Engineer: The target is 5-oxoprolinase subunit A from Pseudomonadota, possibly just one domain of it.

Its sequence is: MYDVDLNSDLGESFGPYKIGADEAMLDLITSANVACGFHGGDASVMHQTAASALKRGIDVGAHPGFNDLWGFGRRKITGDSPQAIGDMIAYQIAAMQGMARAAGHRVSHVKLHGALATQAFEDRALSEALTWAMRALDPDLVLVCTPHNETERAARRAGIRVACEVFADRLYGDNGLTLPRSEPGAVIHDPVAAAAQALRMVREQAIRTVGGKVVAMPVHTICVHGDNPQGVAIAQAVRDALLAEGVRLRPISQLDFQ

The starting design, a 90-residue minibinder, is: SEEEARAARQARIDELLPILEKHARELQKQAAENGGKVDKKLAKKYEKVLDEYAALVEEASADPMVDLEDLKFMKYVVAFHKHFLQQLQQ

Backbone model:
């Protein structure tokens, strides 16, 4: 019996502009990572997303990123102290906590967005700024993170539970990381193939690399995307395959991190 | 071929992005210096580049072979620049 979360990055719309298929994805996932107004989203979108998630029994988490609405938080930003980054993260977590509470919901987790995430993966001081921010606001927050980096290690040192994240629609290299998106064949476009990979990863508690290695790891959550109908089809296929094989889909707050 | 058409579309998208950013930054500077007023010719040029970019992103959105993370970014760029242009018109 396996308990697994399905997560998606949501709440990235702002003003009158719609990004993604949030309502369709809310019908498929168990946890939403909600943009906190720095890289996307705004206060009303945060509130409305939390309300929609609550109606569906879906967890919400803060999805903090660099203050870079222009670049969707994907541009590398340097020069800020770890403390300033920690404050930036804490601000966004608190904003999401406020909007979730206004909707009658609660924030269960944090998943970093974009360049902030990738920079933290290789930077102990930035990762410790993240863990400080999480503990300062709520020591029970779960970190959603890929394993085997400075961020995972900092979270474990700080006593923060980590929901290990995998991707159904990406191939993995022998280093245990997804292949760069630019590499030919790195992305799985077929919903059936992505669903088969997701189920295999859950059942084996491992990923299989393109080099034929099996890398053992807990599989707590699977990230899915809804940016076009193909992405929604992949998310649907992953959900259906897991349920058909007796996997229980559970939000982050209901997972066992033993 | 479809692969060649996809590559050509992406190359044009990549070419237009820095042009969008350059125009937007100049318009932002003008607005800051002149109480919200900007050169109308530059604003029209910016809108024209944005319209082309948005049309290419719409094409990409219909293509199941386009990477979903790349598509998310491109859609975000369209939304951001449309919002920015709307703000300049007030």
């Amino acid at each position: 019996m396996y308990d697994v979360d399905l997560n998606s990055d949501l709440g990235e719309s702002f003003g009158p502009y719609k990004i993604g298929a949030d309502e369709a994805m809310l019908d498929l996932i168990t946890s939403a990572n909600v943009a906190c107004g720095f890289h996307g989203g705004d206060a009303s979108v945060m509130h409305q997303t939390a309300a929609s998630a609550l109606k569906r029994g879906i967890d919400v988490g803060a999805h903090p990123g660099f203050n870079d609405l222009w670049g969707f938080g994907r541009r590398k930003i340097t020069g800020d102290s770890p403390q300033a980054i920690g404050d930036m993260i804490a601000y966004q977590i608190a904003a999401m906590q406020g909007m979730a509470r206004a909707a009658g919901h609660r924030v269960s987790h944090v998943k970093l967005h974009g360049a902030l995430a990738t920079q933290a993966f290789e930077d102990r001081a930035l990762s410790e700024a993240l863990t400080w921010a999480m503990r300062a606001l709520d020591p029970d927050l779960v970190l959603v993170c890929t394993p085997h980096n400075e961020t995972e290690r900092a979270a474990r040192r700080a006593g923060i539970r980590v929901a290990c994240e995998v991707f159904a629609d990406r191939l993995y290299g022998d280093n245990g990381l997804t292949l760069p998106r630019s590499e030919p064949g790195a992305v799985i476009h077929d919903p059936v193939a992505a669903a088969a990979q997701a189920l295999r990863m859950v059942r084996e508690q491992a990923i299989r690399t393109v080099g034929g290695k099996v890398v053992a790891m807990p599989v707590h959550t699977i990230c899915v995307h809804g940016d076009n109908p193909q992405g929604v089809a992949i998310a649907q296929a992953v959900r259906d395959a897991l349920l058909a094989e007796g996997v229980r889909l559970r939000p982050i707050s209901q997972l066992d991190f033993q | 071929s479809e692969e060649e058409a996809r590559a050509a579309r992406q190359a044009r998208i990549d070419e237009l992005l820095p042009i969008l950013e350059k125009h937007a930054r100049e318009l932002q500077k003008q607005a800051a210096e002149n109480g919200g007023k900007v050169d109308k010719k530059l604003a029209k040029k910016y809108e024209k580049v944005l319209d082309e970019y948005a049309a290419l992103v719409e094409e990409a959105s219909a293509d199941p072979m386009v990477d979903l993370e790349d598509l998310k970014f491109m859609k975000y760029v369209v939304a951001f620049h449309k919002h920015f242009l709307q703000q300049l018109q007030q």

What is the site like?

Analyst: It is mostly loops, including those carrying the target's Phe14, Trp70, Arg181 and His225, with Asp9 on a strand and Pro229 to Gly231 in a helix. All structures and outcomes here come from computation, not experiment. The starting design has no reliable placement on the target. It is our first reference, meaning the best design so far.

Engineer: What do Glu21→Trp/Met65→Leu do to the binder?

Analyst: Predicted binding is weaker. An acid in helix 1 becomes a large aromatic, and a flexible loop side chain becomes branched. Neither design is placed reliably, so contacts cannot explain the drop.

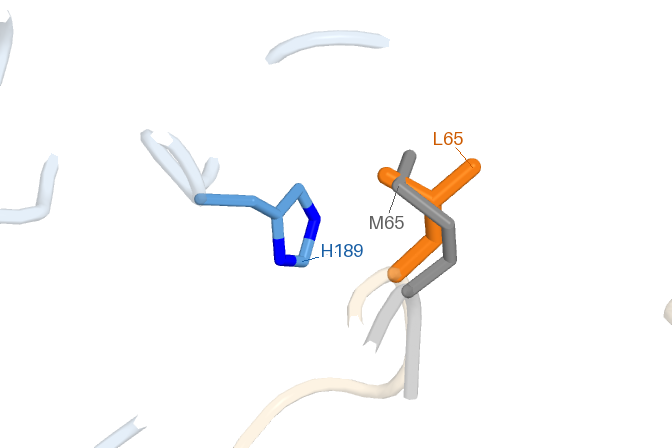
Binder edit Met65→Leu near target His189, with the old side chain gray, the new one orange and target residues blue. Dashes in these pictures mark polar contacts in a single prediction; the text counts only contacts that most of the models share.

Engineer: How about Arg25→Trp/Leu68→Arg?

Analyst: That candidate ranks worse. Helix 1 trades a positive charge for a ring, while helix 3 trades a hydrophobic side chain for a positive charge. How the binder sits remains unclear.

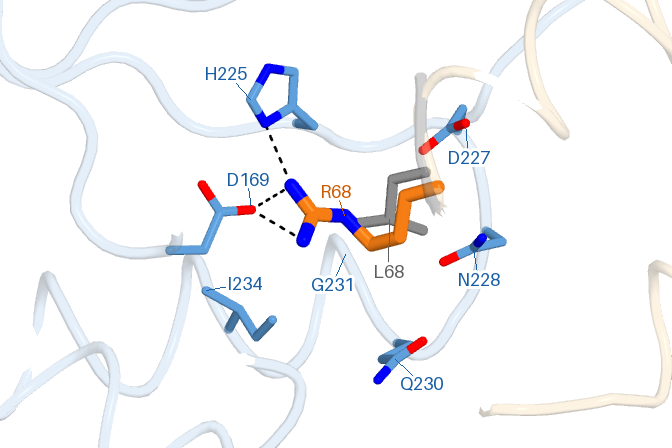
Leu68→Arg among target residues including Asp169, His225 and Gly231.

Engineer: And Leu71→Pro/Lys72→Gln?

Analyst: It comes out behind in the prediction. Proline lacks the backbone NH that a helix uses for hydrogen bonding, so it may disturb helix 3, but there is no dependable pose and the edits are not separated.

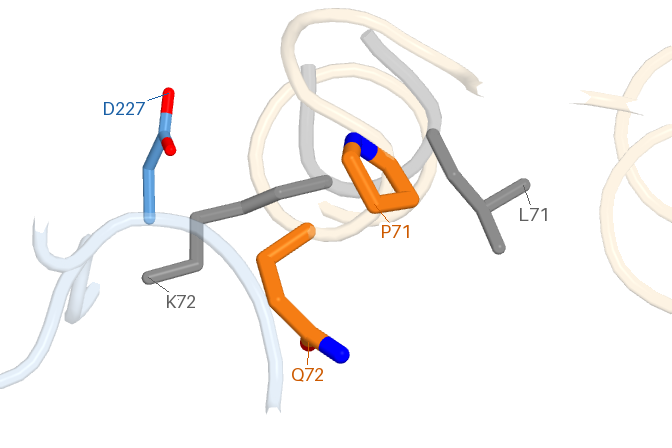
Leu71→Pro/Lys72→Gln near target Asp227, with the old binder superimposed on the new pose.

Engineer: What happens with Lys72→Val/Phe80→Ile?

Analyst: Predicted binding is essentially unchanged. Helix 3 exchanges a charge and a ring for branched hydrophobic side chains without finding a clear placement. The starting design stays the reference.

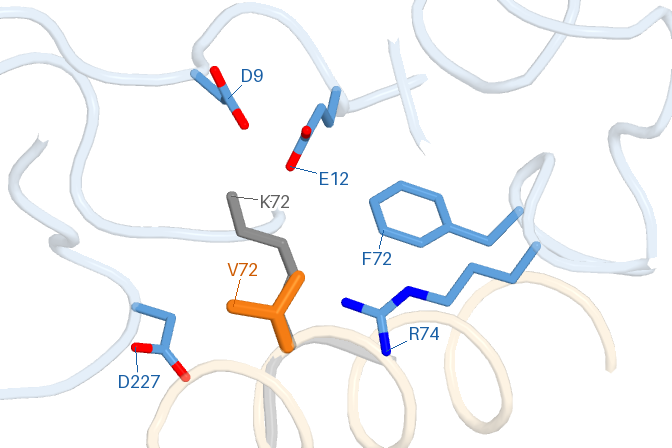
Lys72→Val with target Asp9, Glu12, Phe72, Arg74 and Asp227.

Engineer: What about Asp67→His/Tyr76→Arg?

Analyst: The pair is predicted to impair binding. It removes an acid from the loop before helix 3 and puts a positive charge in that helix. There are no trustworthy contacts to say which matters.

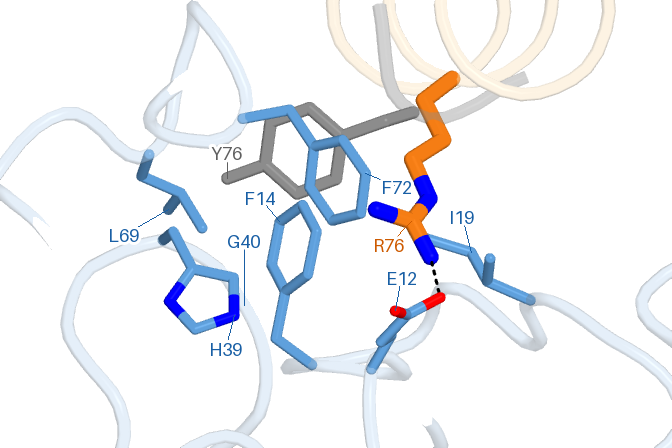
Tyr76→Arg among target residues including Phe14, His39, Leu69 and Phe72.

Engineer: And Ser61→Asn/Ala79→Gly?

Analyst: This candidate comes out ahead in the prediction and becomes the reference. It also has a credible pose. Asn61, in helix 2, makes a backbone hydrogen bond with target Asn228, while Gly79, in helix 3, just grazes target Tyr17 and Ile19. Losing a methyl group may let the helix sit closer, although either edit could be responsible.

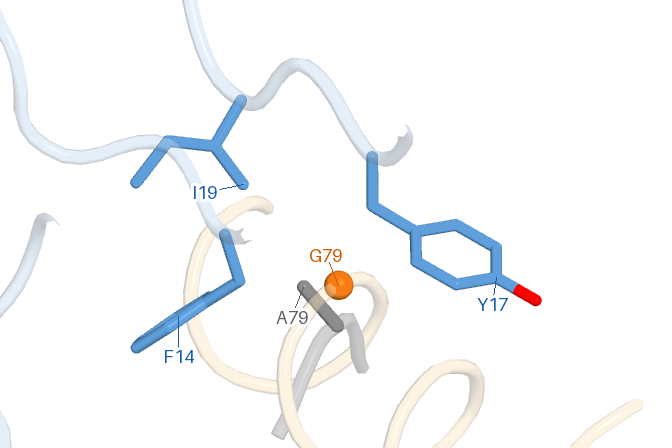
Ala79→Gly beside target Phe14, Tyr17 and Ile19.

Engineer: With those carried forward, what do Glu69→Lys/Lys72→Gly do?

Analyst: Predicted binding is far weaker, and the pose becomes uncertain. In the reference, Glu69 makes a salt bridge and a backbone hydrogen bond with target Arg74, lies against target Arg181 and hydrogen-bonds to target His225. Lys72 pairs with the target's Glu12, bonds to its Asp9 backbone and touches its Phe72 and Asp227. Reversing one charge and deleting the other probably spoils this match, and glycine may also loosen helix 3.

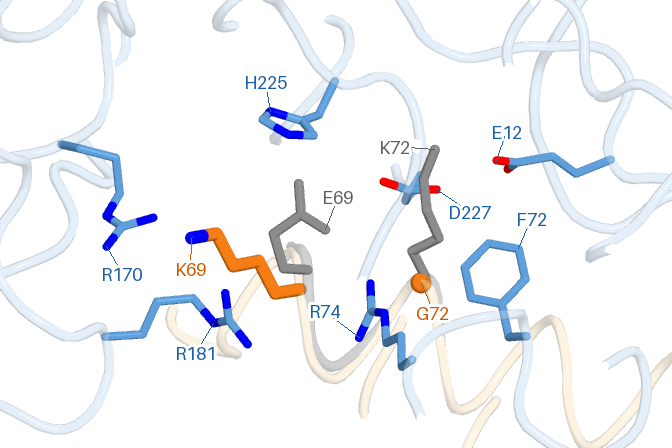
Glu69→Lys/Lys72→Gly overlaid on the earlier design's pose, near target Glu12, Arg74, Arg181 and Asp227.

Engineer: How does Leu71→Val/Gln86→Gly fare?

Analyst: It ranks worse, with no clear placement. Both positions are in helix 3, where Leu71 rests against target Asp227 and Asn228, and Gln86 touches and hydrogen-bonds to target Tyr17. The shorter replacements may fail to reach those partners, and both favor a helix less.

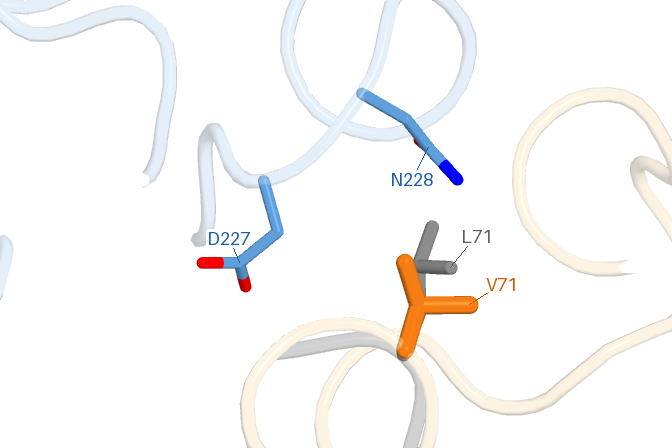
Leu71→Val beside target Asp227 and Asn228.

Engineer: What about Pro64→His/Phe80→Leu?

Analyst: It ranks about level, so the reference stays. In the loop, histidine keeps proline's backbone hydrogen bond to target His189 and its contact with target Gln230. In helix 3, leucine meets the same hydrophobic patch as phenylalanine: target Phe14, Leu69 and Trp70. Elsewhere, binder Tyr76 gains contact with target Gly40, and target Trp70 gains binder Phe84 but loses binder Glu21 and Arg25. These shifts may cancel.

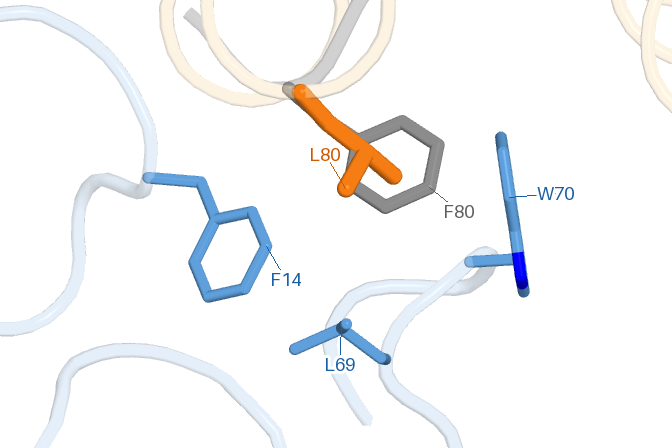
Phe80→Leu with target Phe14, Leu69 and Trp70.

Engineer: And Phe73→Trp/His83→Phe?

Analyst: Predicted binding is weaker with these helix 3 edits. Phe73 lies against the target's Phe72 and Arg74, whereas tryptophan meets its Gly71 and Phe72. Phe83 keeps histidine's contacts with target Phe14 and Tyr17 and adds target Pro16. Meanwhile, binder Glu21 and Arg25 leave target Trp70, and Glu21 loses its salt bridge to target Arg75. The extra bulk may shift the binder at the expense of helix 1.

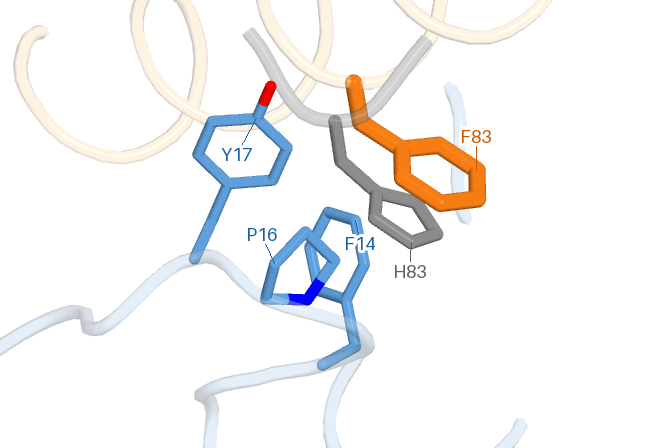
His83→Phe beside target Phe14, Pro16 and Tyr17.

Engineer: What comes of combining Leu68→Arg/Phe80→Leu?

Analyst: The candidate falls far behind in the prediction and cannot be placed reliably. Leu68 normally sits against target His225 and Gly231, and Phe80 covers the hydrophobic patch. Since Leu80 keeps that patch in an earlier candidate, suspicion falls on Arg68, which may be too long and polar for leucine's place.

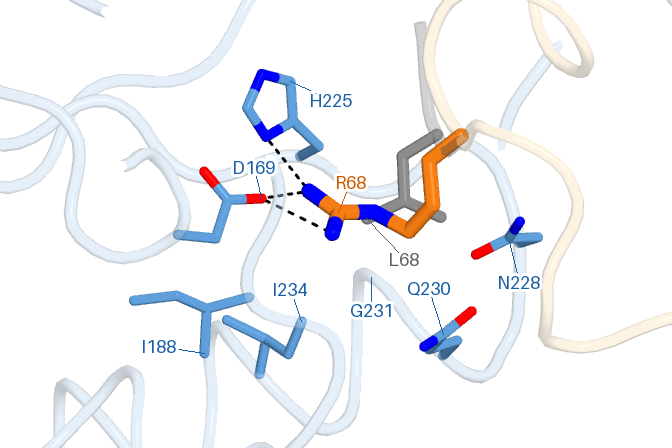
Leu68→Arg with target residues including Asp169, Ile188, His225 and Gly231.

Engineer: How about Ala24→Ile/Lys72→Glu?

Analyst: It ranks far worse, and the pose is again unresolved. Glutamate would put a negative charge where Lys72 meets the acidic target residues Glu12 and Asp227, so repulsion is plausible. The neutral result with Val72 comes from a design with no defined pose, which perhaps has no such pairing to lose. In helix 1, isoleucine might also crowd target Trp70, which Ala24 touches.

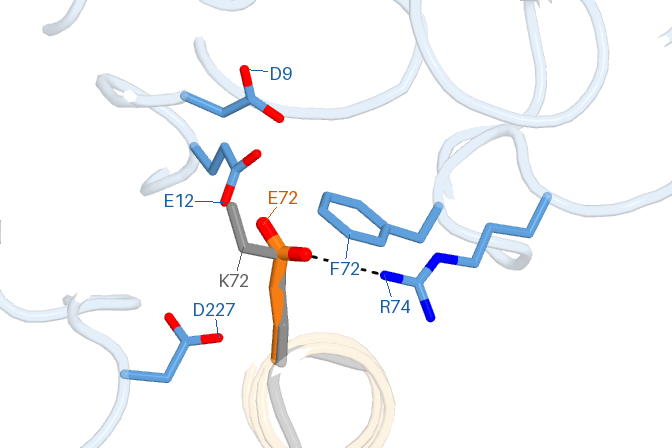
Lys72→Glu with target Asp9, Glu12, Phe72, Arg74 and Asp227.

Engineer: What do Lys82→Arg/Phe84→Ile do?

Analyst: They are predicted to improve binding, and both helix 3 edits join the reference. Arg82 lies against target Tyr17, as lysine does. Ile84 reaches target Trp70, whereas Phe84 has no consistent target contact. Binder Gln28 also gains Trp70, and binder Lys72 gains a salt bridge to target Asp227, though binder Gln86 loses its hydrogen bond to Tyr17. Better packing around the tryptophan may contribute, but neither edit is tested alone.

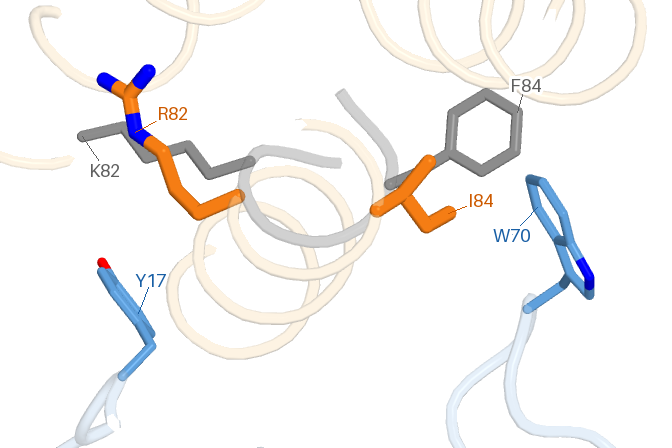
Lys82→Arg/Phe84→Ile with target Tyr17 and Trp70.

Engineer: And Glu21→Gln/Pro64→Tyr?

Analyst: Predicted binding is much weaker, with no dependable pose. Glu21 touches target Trp70 and forms a salt bridge with target Arg75, which neutral glutamine cannot reproduce. Tyrosine may disrupt Pro64's contacts with target His189 and Gln230. Histidine preserves those contacts, however, so proline itself seems dispensable, leaving the lost charge or tyrosine's size as possible causes.

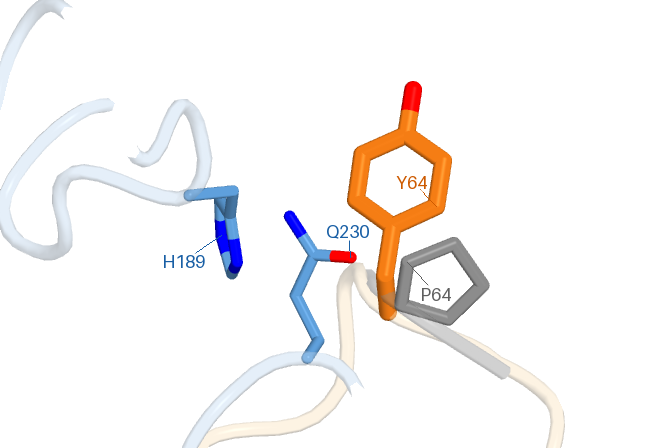
Pro64→Tyr beside target His189 and Gln230.

Engineer: What happens with Ala24→Gly/Arg25→Lys?

Analyst: Predicted binding is far stronger, and this becomes the reference. In helix 1, Ala24 rests on target Trp70, while Gly24 only brushes it. Lys25, like arginine, touches Trp70 and sits near the like-charged target Arg75. Smaller side chains may give the tryptophan room, but the contacts do not explain so large a gain.

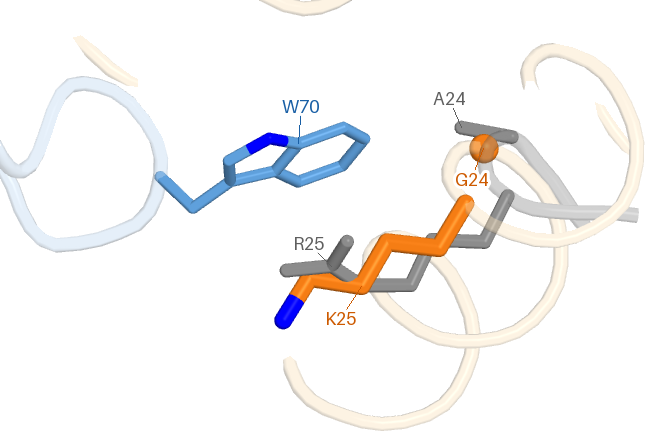
Ala24→Gly/Arg25→Lys beside target Trp70.

Engineer: How does Leu68→Tyr/Phe80→Leu fare?

Analyst: It ranks far worse. Tyr68 keeps the target's His225, exchanges its Gly231 for Val187 and hydrogen-bonds to its Asp169. Leu80 retains the hydrophobic patch. Binder Lys72 gains a salt bridge to target Asp9, binder Phe73 reaches target Gly71, and binder Lys25 is no longer near target Arg75. However, binder Asn61 loses its backbone bond to target Asn228, and binder Pro64 leaves target Gln230. As with arginine, a larger residue at 68 may displace this part of the binder, at a cost the new contacts do not repay.

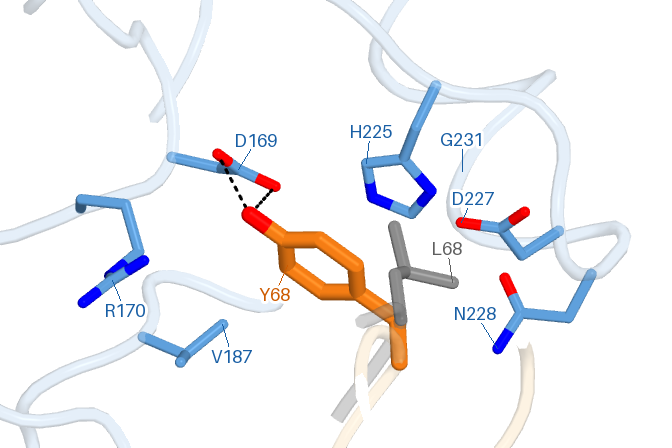
Leu68→Tyr among target residues including Asp169, Val187, His225 and Gly231.

Engineer: Which design is best overall?

Analyst: The one carrying Ala24→Gly/Arg25→Lys/Ser61→Asn/Ala79→Gly/Lys82→Arg/Phe84→Ile. It ranks far better than the start and has a confidently predicted interface.

Its sequence is: SEEEARAARQARIDELLPILEKHGKELQKQAAENGGKVDKKLAKKYEKVLDEYAALVEEANADPMVDLEDLKFMKYVVGFHRHILQQLQQ

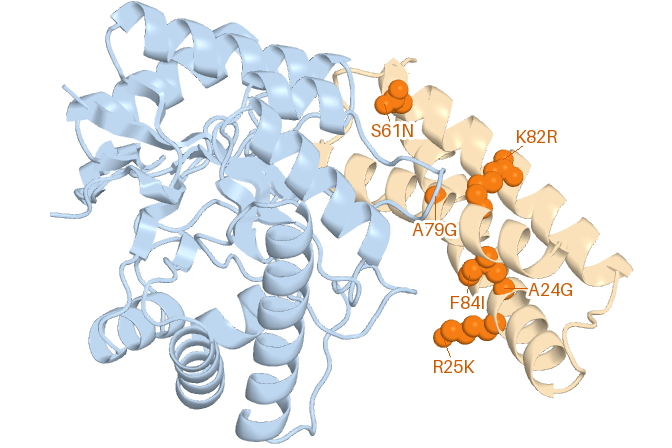
The whole final complex, with the target pale blue, the binder pale orange and side chains that differ from the start as orange spheres.

Engineer: So what does this target want from a binder?

Analyst: The predictions favor an interface carried by helix 3, with matched charges. That means an acid at binder position 69 for target Arg74 and a base at 72 for target Glu12 and Asp227. Outside that helix, binder Glu21 and Asp67 pair with target Arg75 and Arg181, respectively.

They also favor hydrophobic cover over target Phe14, Leu69, Trp70 and Phe72, supplied by binder Phe73, Tyr76, Phe80 and Ile84, with leucine apparently acceptable at 80. Binder Lys25, Gln28 and His81 help surround the tryptophan. Leucines suit binder positions 68 and 71, near the backbone hydrogen bonds of Asn61 and Pro64, and the best design has glycine at 24 and 79.

The changes to avoid are reversed charges at 69 or 72, larger side chains at 68, and probably added bulk at 24 or 73. Because every candidate pairs its edits, these preferences for individual positions remain inferences.